A cysteine just after the first methionine marks this site on a HypC/HybG/HupF family hydrogenase formation chaperone from an unclassified Cellulomonas. Nearby lie a strand with nonpolar and charged side chains and a helix bearing acidic residues. The binder is a nanobody of 124 residues. Every structure and outcome here is computed, and none comes from an assay.

Target sequence: MCLGEVGRVVELRRGGWARVHTADRTVAVSLVTLDAPVEVGDWVVMHAGFALDRLSVAEAQDALALRAGLSPAATAAPRTPLEGSA

Starting nanobody: QVQLQESGGGLVQAGESLRLSCAASGGTSSIRKMGWFRQAPGKEREFVASINVAKGKTYAMDFVKGRFTISRDNSKNTLYLQMNSLKPEDTAVYYCAALVRYYSGRGPLIPLYWGQGTQVTVSS

The predicted pose of the binder on its target:
């Protein structure tokens, strides 16, 4: 199991993709996997360059807060590596 | 927690077909989307196809459209990928994935669960 990365759409581009701001950086993400349009400022959960689902503001805030609670001091035992990198 | 087990991979010749299966168990009622990703040697993992569990709507990437069909048997909690007209460039490890939304305190956890992968090798 791994958690999908949460980010906020900062720019929409042609061809169904967007730039998305995560905690660390801004990345290009394909929106073709979503079943509804998004706007700049919307929140998504993503993996491998694809937006997997849209989050409401409340859901995004809760997801980010929960992940902050997974700090090494709070989660030292159960942290497993994400699935292997490519 | 959700557990995913793929099967159906193997060695086939170009032009042949395979059907992959992914059996889901554990808290399966919380799965919102399921899908297939693949990873070829030396390449990054790439999305192949997905299905919205509640709505049944499917999406497949253009590079497999018309050849691969994703489907799900709700009674068995099993995801399928029918792969027709296979080509050597389809050679990869295929991963089943499930996007889950479950409630933790006041909000959702949105974990992505993965199977261990099944190898598909297409010889020319």
């Amino acid at each position: 199991m791994c958690l999908g990365e949460v980010g906020r759409v900062v720019e929409l581009r042609r061809g169904g993709w967007a730039r998305v701001h995560t905690a660390d950086r801004t990345v290009a993400v394909s929106l073709v996997t979503l079943d509804a349009p998004v706007e700049v400022g919307d929140w998504v959960v993503m993996h491998a360059g694809f937006a997997l689902d849209r989050l409401s503001v409340a859901e995004a805030q809760d997801a980010l807060a929960l992940r902050a609670g997974l700090s090494p001091a709070a989660t030292a035992a159960p942290r497993t590596p994400l699935e292997g990198s490519a | 927690q959700v557990q995913l087990q793929e099967s159906g991979g193997g060695l086939v010749q170009a032009g042949e077909s395979l059907r992959l299966s992914c059996a889901a168990s554990g808290g399966t009622s919380s799965i919102r989307k399921m899908g297939w990703f693949r990873q070829a040697p030396g390449k990054e993992r790439e999305f192949v196809a997905s299905i919205n569990v509640a709505k049944g709507k499917t999406y497949a990437m253009d590079f497999v459209k018309g050849r691969f069909t994703i489907s799900r048997d709700n009674s068995k909690n099993t995801l399928y990928l029918q792969m027709n007209s296979l080509k050597p460039e389809d050679t990869a490890v295929y991963y089943c994935a499930a996007l889950v939304r479950y409630y933790s305190g006041r909000g959702p956890l949105i974990p992505l669960y993965w199977g261990q992968g099944t190898q598909v090798t297409v010889s020319s």

Numbering is sequential along each chain, not by an antibody scheme. In the starting model, the nanobody's CDR3 runs past the target's N-terminus, strand and helix, while CDR2 and the framework meet the target around V32 to D35 and F50. Each trial is compared with the template, the best design so far, which is initially the starting nanobody.

## Trial 1: L99K

L99K, in CDR3, is expected to reduce affinity. The leucine rests against target L52 and D53, but with lysine the complex has no reliable modelled arrangement. Although D53 offers an opposite charge, the likely cost is placing an ammonium group against nonpolar L52.

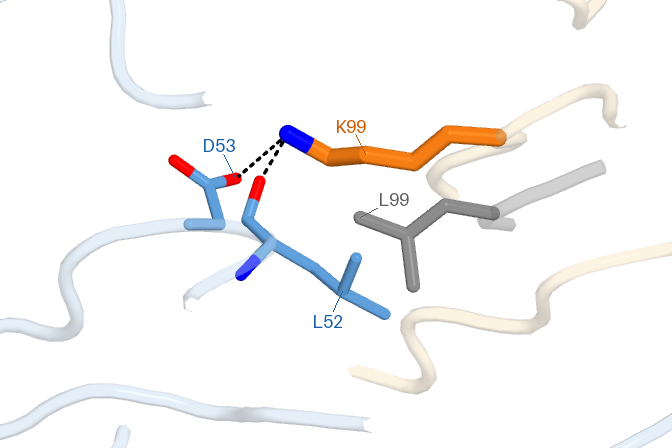
L99K near target L52 and D53, with the old side chain gray, the new one orange and target residues blue. Each close-up shows one of several predicted models, with close polar atoms joined by dashes; the discussion ignores those that don't recur across predictions.

## Trial 2: R101K

R101K, also in CDR3, ranks level with the template. Arginine forms salt bridges with target D53 and E59 and hydrogen-bonds to the R54 backbone. Lysine retains only the E59 bridge, and the binder's M61 leaves target F50. The wider network of the arginine appears dispensable, though R101 stays.

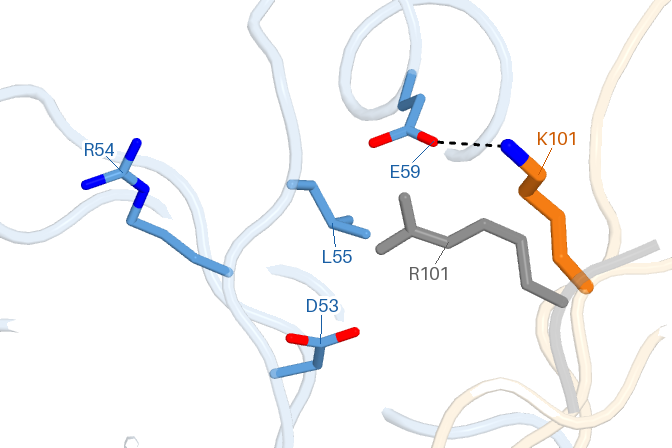
R101K with target D53, R54, L55 and E59.

## Trial 3: L99E

L99E comes out behind in the prediction. Leucine's contacts with target L52 and D53 again give way to an uncertain pose. Since either charge does harm, position 99 probably needs a nonpolar side chain, and glutamate may also repel D53.

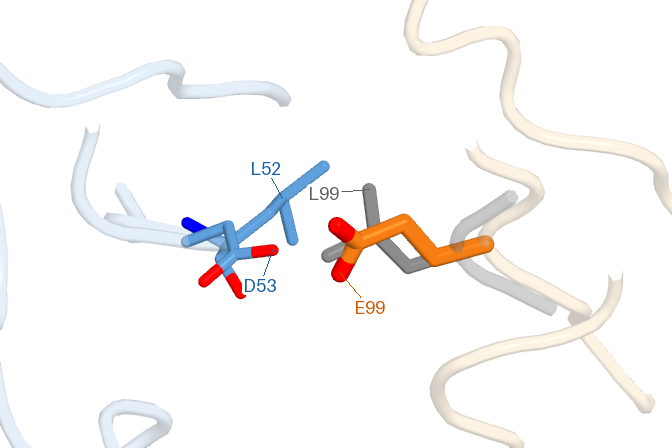
L99E beside target L52 and D53.

## Trial 4: G107Y

With G107Y in CDR3, predicted affinity is essentially unchanged. Glycine only grazes target D62, whereas tyrosine lays its ring against L66 on the helix. The binder's M61 meanwhile loses target F50. An added hydrophobic contact brings no net gain, and glycine remains.

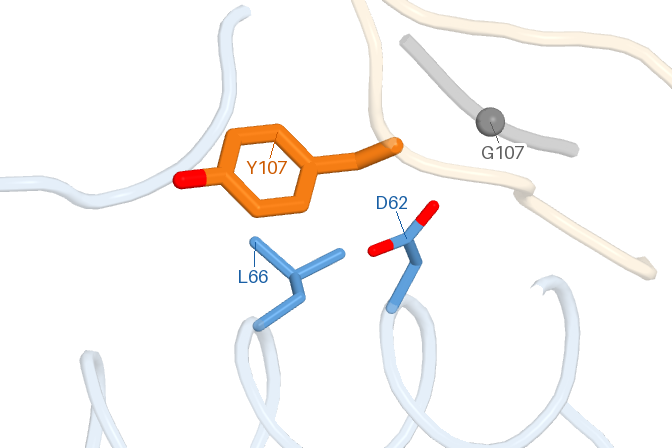
G107Y with target D62 and L66, the old binder overlaid on the new pose.

## Trial 5: L112Y

L112Y neither gains nor loses rank. Both side chains at this CDR3 position lean on target H47 and L52, and the backbone hydrogen bond to C2 persists. Elsewhere the binder's F47 picks up target V32, and its Y59 moves from V32 to D35. There is evidently room for a ring, but no reward, so the template stands.

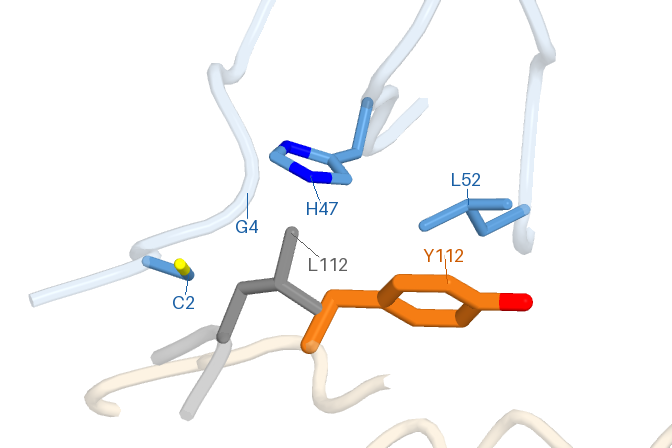
L112Y among target C2, G4, H47 and L52.

## Trial 6: P108L

P108L is expected to enhance affinity greatly. The CDR3 proline sits against E59 and D62 of the target helix. Leucine keeps these contacts, reaches A63 and makes a backbone-to-backbone hydrogen bond with D62. Proline lacks an amide hydrogen and restricts the backbone, so replacing it plausibly lets the loop settle onto the helix.

The pose shifts too. The binder's K33 gains a salt bridge to target D53, and framework F37 meets target T33 and F50, while binder Y59 and M61 release V32 and F50, respectively. The benefit may therefore be spread across the interface. This design becomes the template.

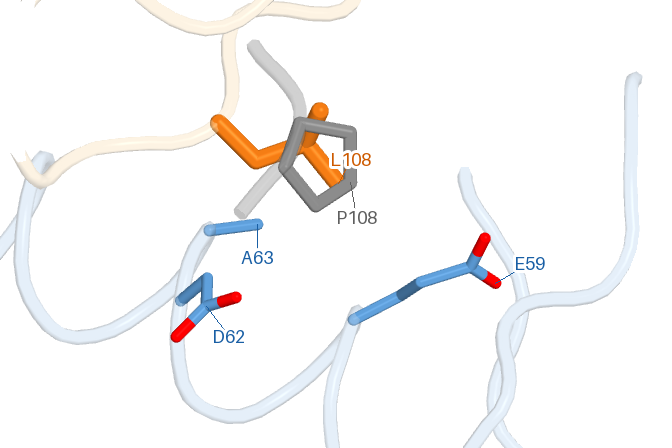
P108L against target E59, D62 and A63.

## Trial 7: L112V

L112V ranks higher. Valine preserves leucine's contacts with target H47 and L52 and the backbone bond to C2. The gains lie elsewhere: binder I110 forms a backbone hydrogen bond with target G4, binder K33 lies against D53, and binder Y59 touches L34. A short, β-branched residue favors an extended backbone, which may align CDR3 with the target's N-terminal segment. V112 is carried forward.

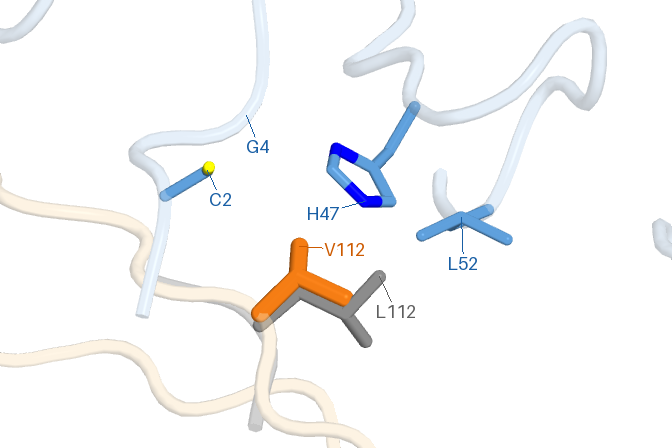
L112V with target C2, G4, H47 and L52.

## Trial 8: P111M

The prediction for P111M is a tie. This CDR3 proline contacts target M1 and L3, and methionine adds C2, but the binder's Y103 loses its hydrogen bond to target D62. The benefit of replacing proline at 108 does not repeat here, and P111 stays.

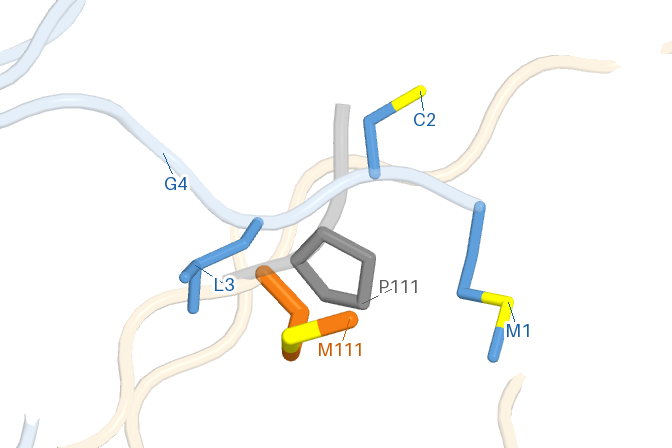
P111M alongside target M1, C2, L3 and G4.

## Trial 9: L99F

L99F falls far behind in the prediction. Phenylalanine still touches target L52 but loses leucine's contact with D53. The binder's K33 no longer lies against D53 either, and its Y59 comes away from target T33 and L34. Being nonpolar is apparently not enough: a rigid ring may fit this spot poorly and unsettle other parts of the interface.

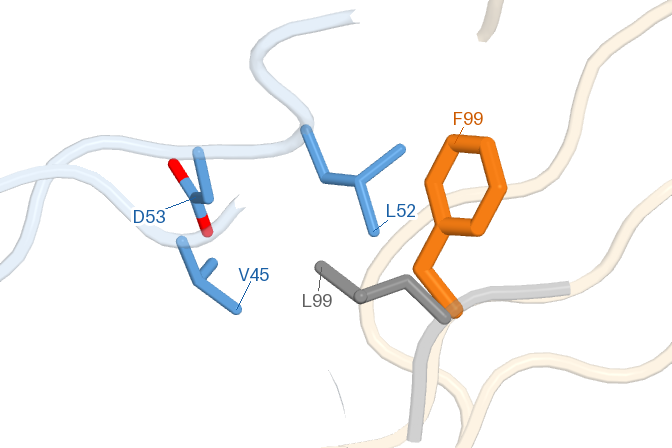
L99F near target V45, L52 and D53.

## Trial 10: L109I

L109I leaves the ranking about where it is. The CDR3 leucine spans target L3 and L66, while isoleucine touches only L66. The L3 contact seems to matter little by itself, and the template keeps leucine.

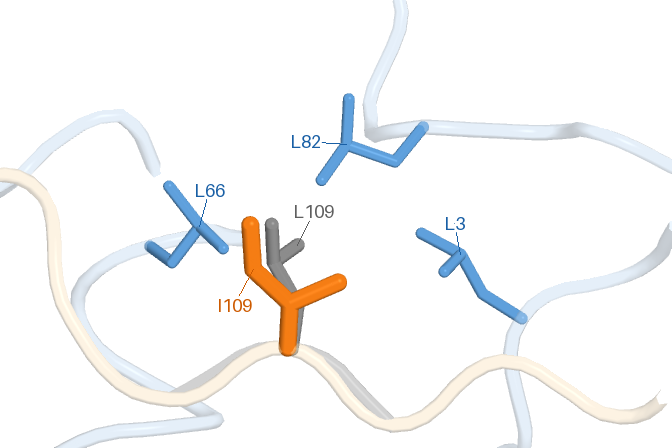
L109I with target L3, L66 and L82, the old binder overlaid on the new pose.

## Trial 11: V112M

A reduction in affinity is expected from V112M. Methionine holds valine's contacts with target C2, H47 and L52. However, binder I110 loses its backbone bond to G4, P111 leaves L3, and K33 no longer lies against D53. This supports the inference that valine helps by positioning the surrounding chain.

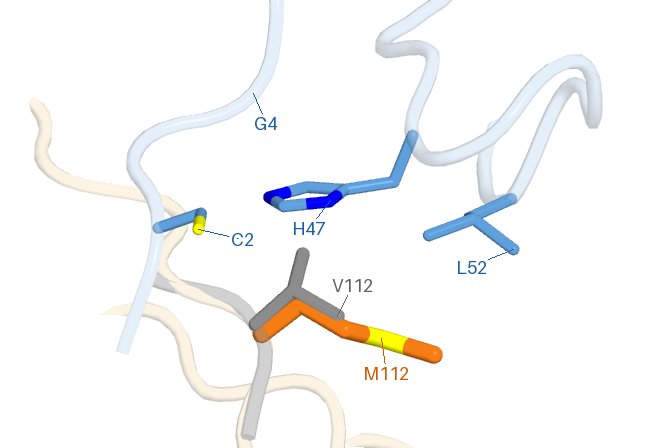
V112M among target C2, G4, H47 and L52.

## Trial 12: K57E

K57E, in CDR2, makes no appreciable difference to predicted affinity. Lysine forms a salt bridge with target D35, and glutamate puts a like charge close to it instead. Tolerance of this reversal suggests that the bridge contributes little, perhaps because water screens it. K57 is retained.

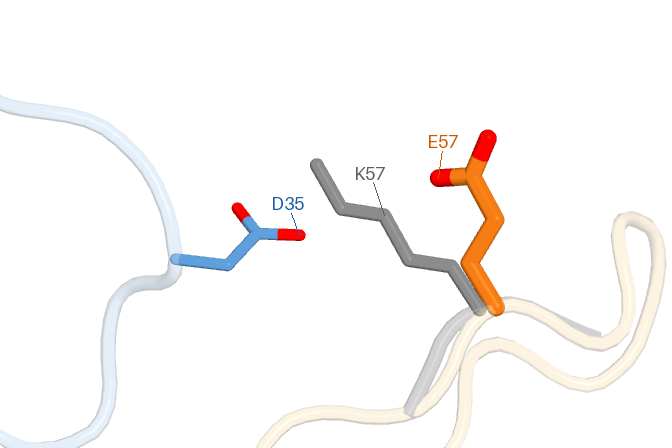
K57E next to target D35.

## Trial 13: V112D

V112D ranks lower. Aspartate keeps the contacts with target C2, H47 and L52 and even adds a hydrogen bond to H47. Yet the backbone bond between binder I110 and target G4 disappears, as do the binder K33 contacts with D53, salt bridge included. Small size alone seems insufficient, and a carboxylate beside L52 probably pays for shedding water.

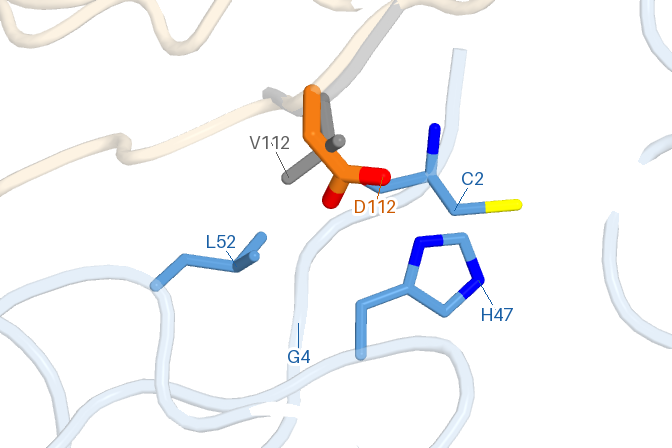
V112D with target C2, G4, H47 and L52, the old binder overlaid on the new pose.

## Trial 14: K57F

The prediction puts K57F behind the template. The salt bridge to target D35 goes, phenylalanine finds no lasting partner, and binder Y59 loses target T33. Because glutamate is tolerated, the missing bridge is an unlikely explanation. This position may simply suit a flexible, polar side chain.

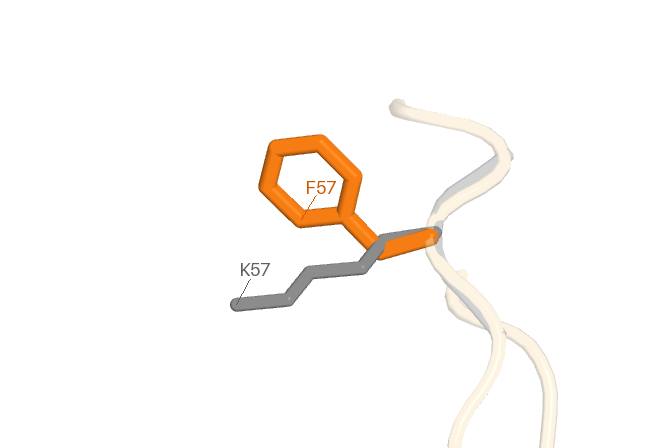
K57F, with the old binder overlaid on the new pose and no target residue near enough to draw.

## Trial 15: R106G+I110L

Together, the CDR3 changes R106G+I110L are expected to enhance affinity. Position 106 only brushes target D62, as arginine or as glycine. L110, like isoleucine, rests on target V45 and L55 and bonds to the G4 backbone.

The polar network rearranges, however. Binder R32, in CDR1, gains a salt bridge with target E59 and a hydrogen bond to the R54 backbone, and binder K33 bonds to the T33 backbone. Target D53 loses its bridges to K33 and R101 and its contact with L99. Glycine might loosen the loop, or leucine might sit better, but neither change is tested alone. Both enter the template.

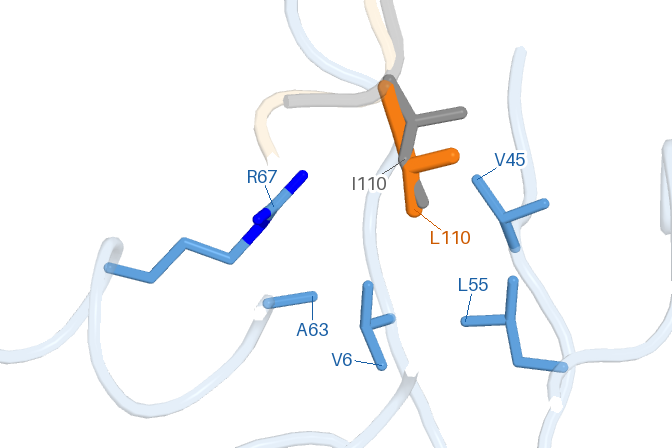
I110L with target V6, V45, L55, A63 and R67.

## Trial 16: P111R

P111R is expected to reduce affinity. Arginine touches target M1 just as proline does, but the polar network partly reverts. Binder R32 lets go of E59 and the R54 backbone, and K33 trades the T33 backbone for a D53 salt bridge, while L99 regains D53. With methionine tolerated earlier, charge may be the difficulty, although the local contacts do not explain it.

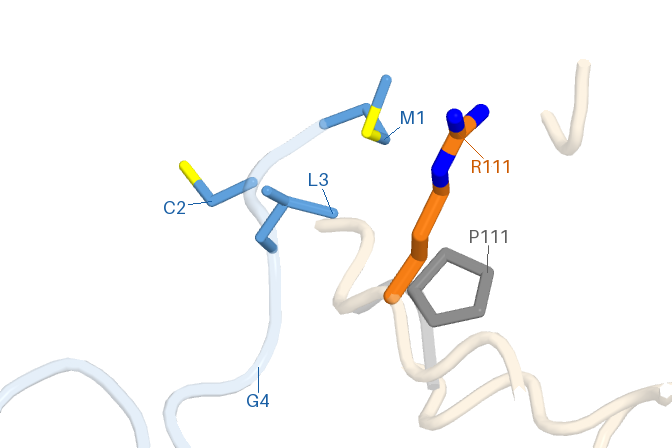
P111R alongside target M1, C2, L3 and G4.

## Trial 17: S50H

In CDR2, S50H ranks below the template. Serine hardly reaches target T33, whereas histidine presses against it and hydrogen-bonds to its backbone. Binder K33 loses its own bond to that backbone and bridges to D53. Binder Y59 leaves target L34, though binder F47 gains F50. The larger residue seems to displace useful contacts in making its own.

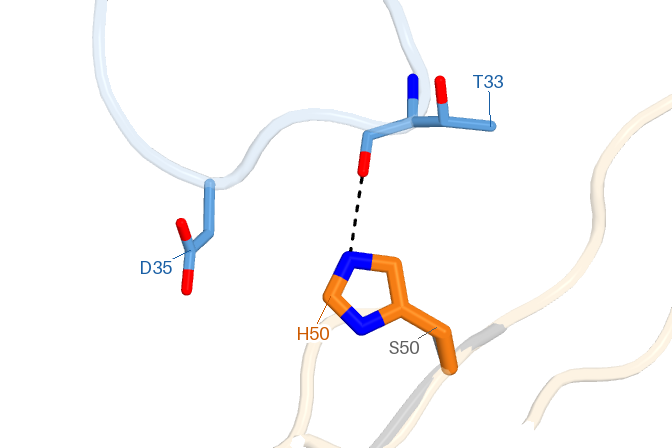
S50H with target T33 and D35, the old binder overlaid on the new pose.

## Trial 18: L99Y+L108Q

L99Y+L108Q ranks far lower. Tyrosine keeps leucine's contacts with target V45 and L52 and adds contact and a hydrogen bond with D53. Glutamine touches only A63, giving up E59, D62 and the hydrogen bonds that the L108 backbone makes to D62 and R67.

Binder R32 also loses E59 and R54, and F37 loses T33, while binder N52 gains D35 and F47 gains F50. Earlier trials make both a ring at 99 and the loss of leucine at 108 plausible causes, but their shares cannot be separated.

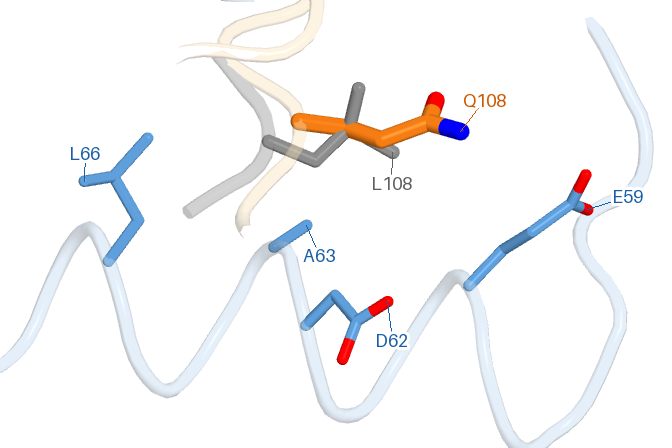
L108Q against target E59, D62, A63 and L66.

## The final design

The best design is the template from trial 15, carrying R106G+P108L+I110L+L112V. It ranks far higher than the starting nanobody, and its interface is predicted with confidence.

Final sequence: QVQLQESGGGLVQAGESLRLSCAASGGTSSIRKMGWFRQAPGKEREFVASINVAKGKTYAMDFVKGRFTISRDNSKNTLYLQMNSLKPEDTAVYYCAALVRYYSGGGLLLPVYWGQGTQVTVSS

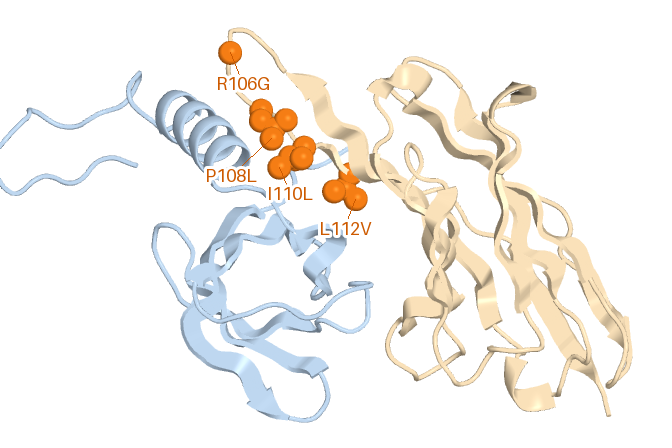
The whole final complex, with the target pale blue, the binder pale orange and side chains that differ from the start as orange spheres.

## What this target wants

The predictions favor a CDR3 that combines aliphatic side chains with backbone hydrogen bonds. Leucine at 108, the largest gain from a single change, fits the target helix at E59, D62 and A63. Compact valine at 112 sits on H47 and L52, with the backbones of binder 112 and 110 pairing with target C2 and G4. Position 99 prefers leucine against V45 and L52. Leucine at 110, adopted together with glycine at 106, covers V45 and L55, and either leucine or isoleucine at 109 meets L66.

Around this core, the model places the binder's basic R32 and R101 by the acidic D53 and E59 patch, K33 on the target backbone, and aromatic F37, F47 and Y59 along the target's V32 to D35 stretch. Individual salt bridges at 57 and 101 appear expendable.

The predictions disfavor charge or an aromatic ring at 99, proline at 108, methionine or aspartate in place of V112, arginine at 111, histidine at 50 and phenylalanine at 57. An extra local contact often brings no predicted gain, so a change is best judged by what it does to the whole interface.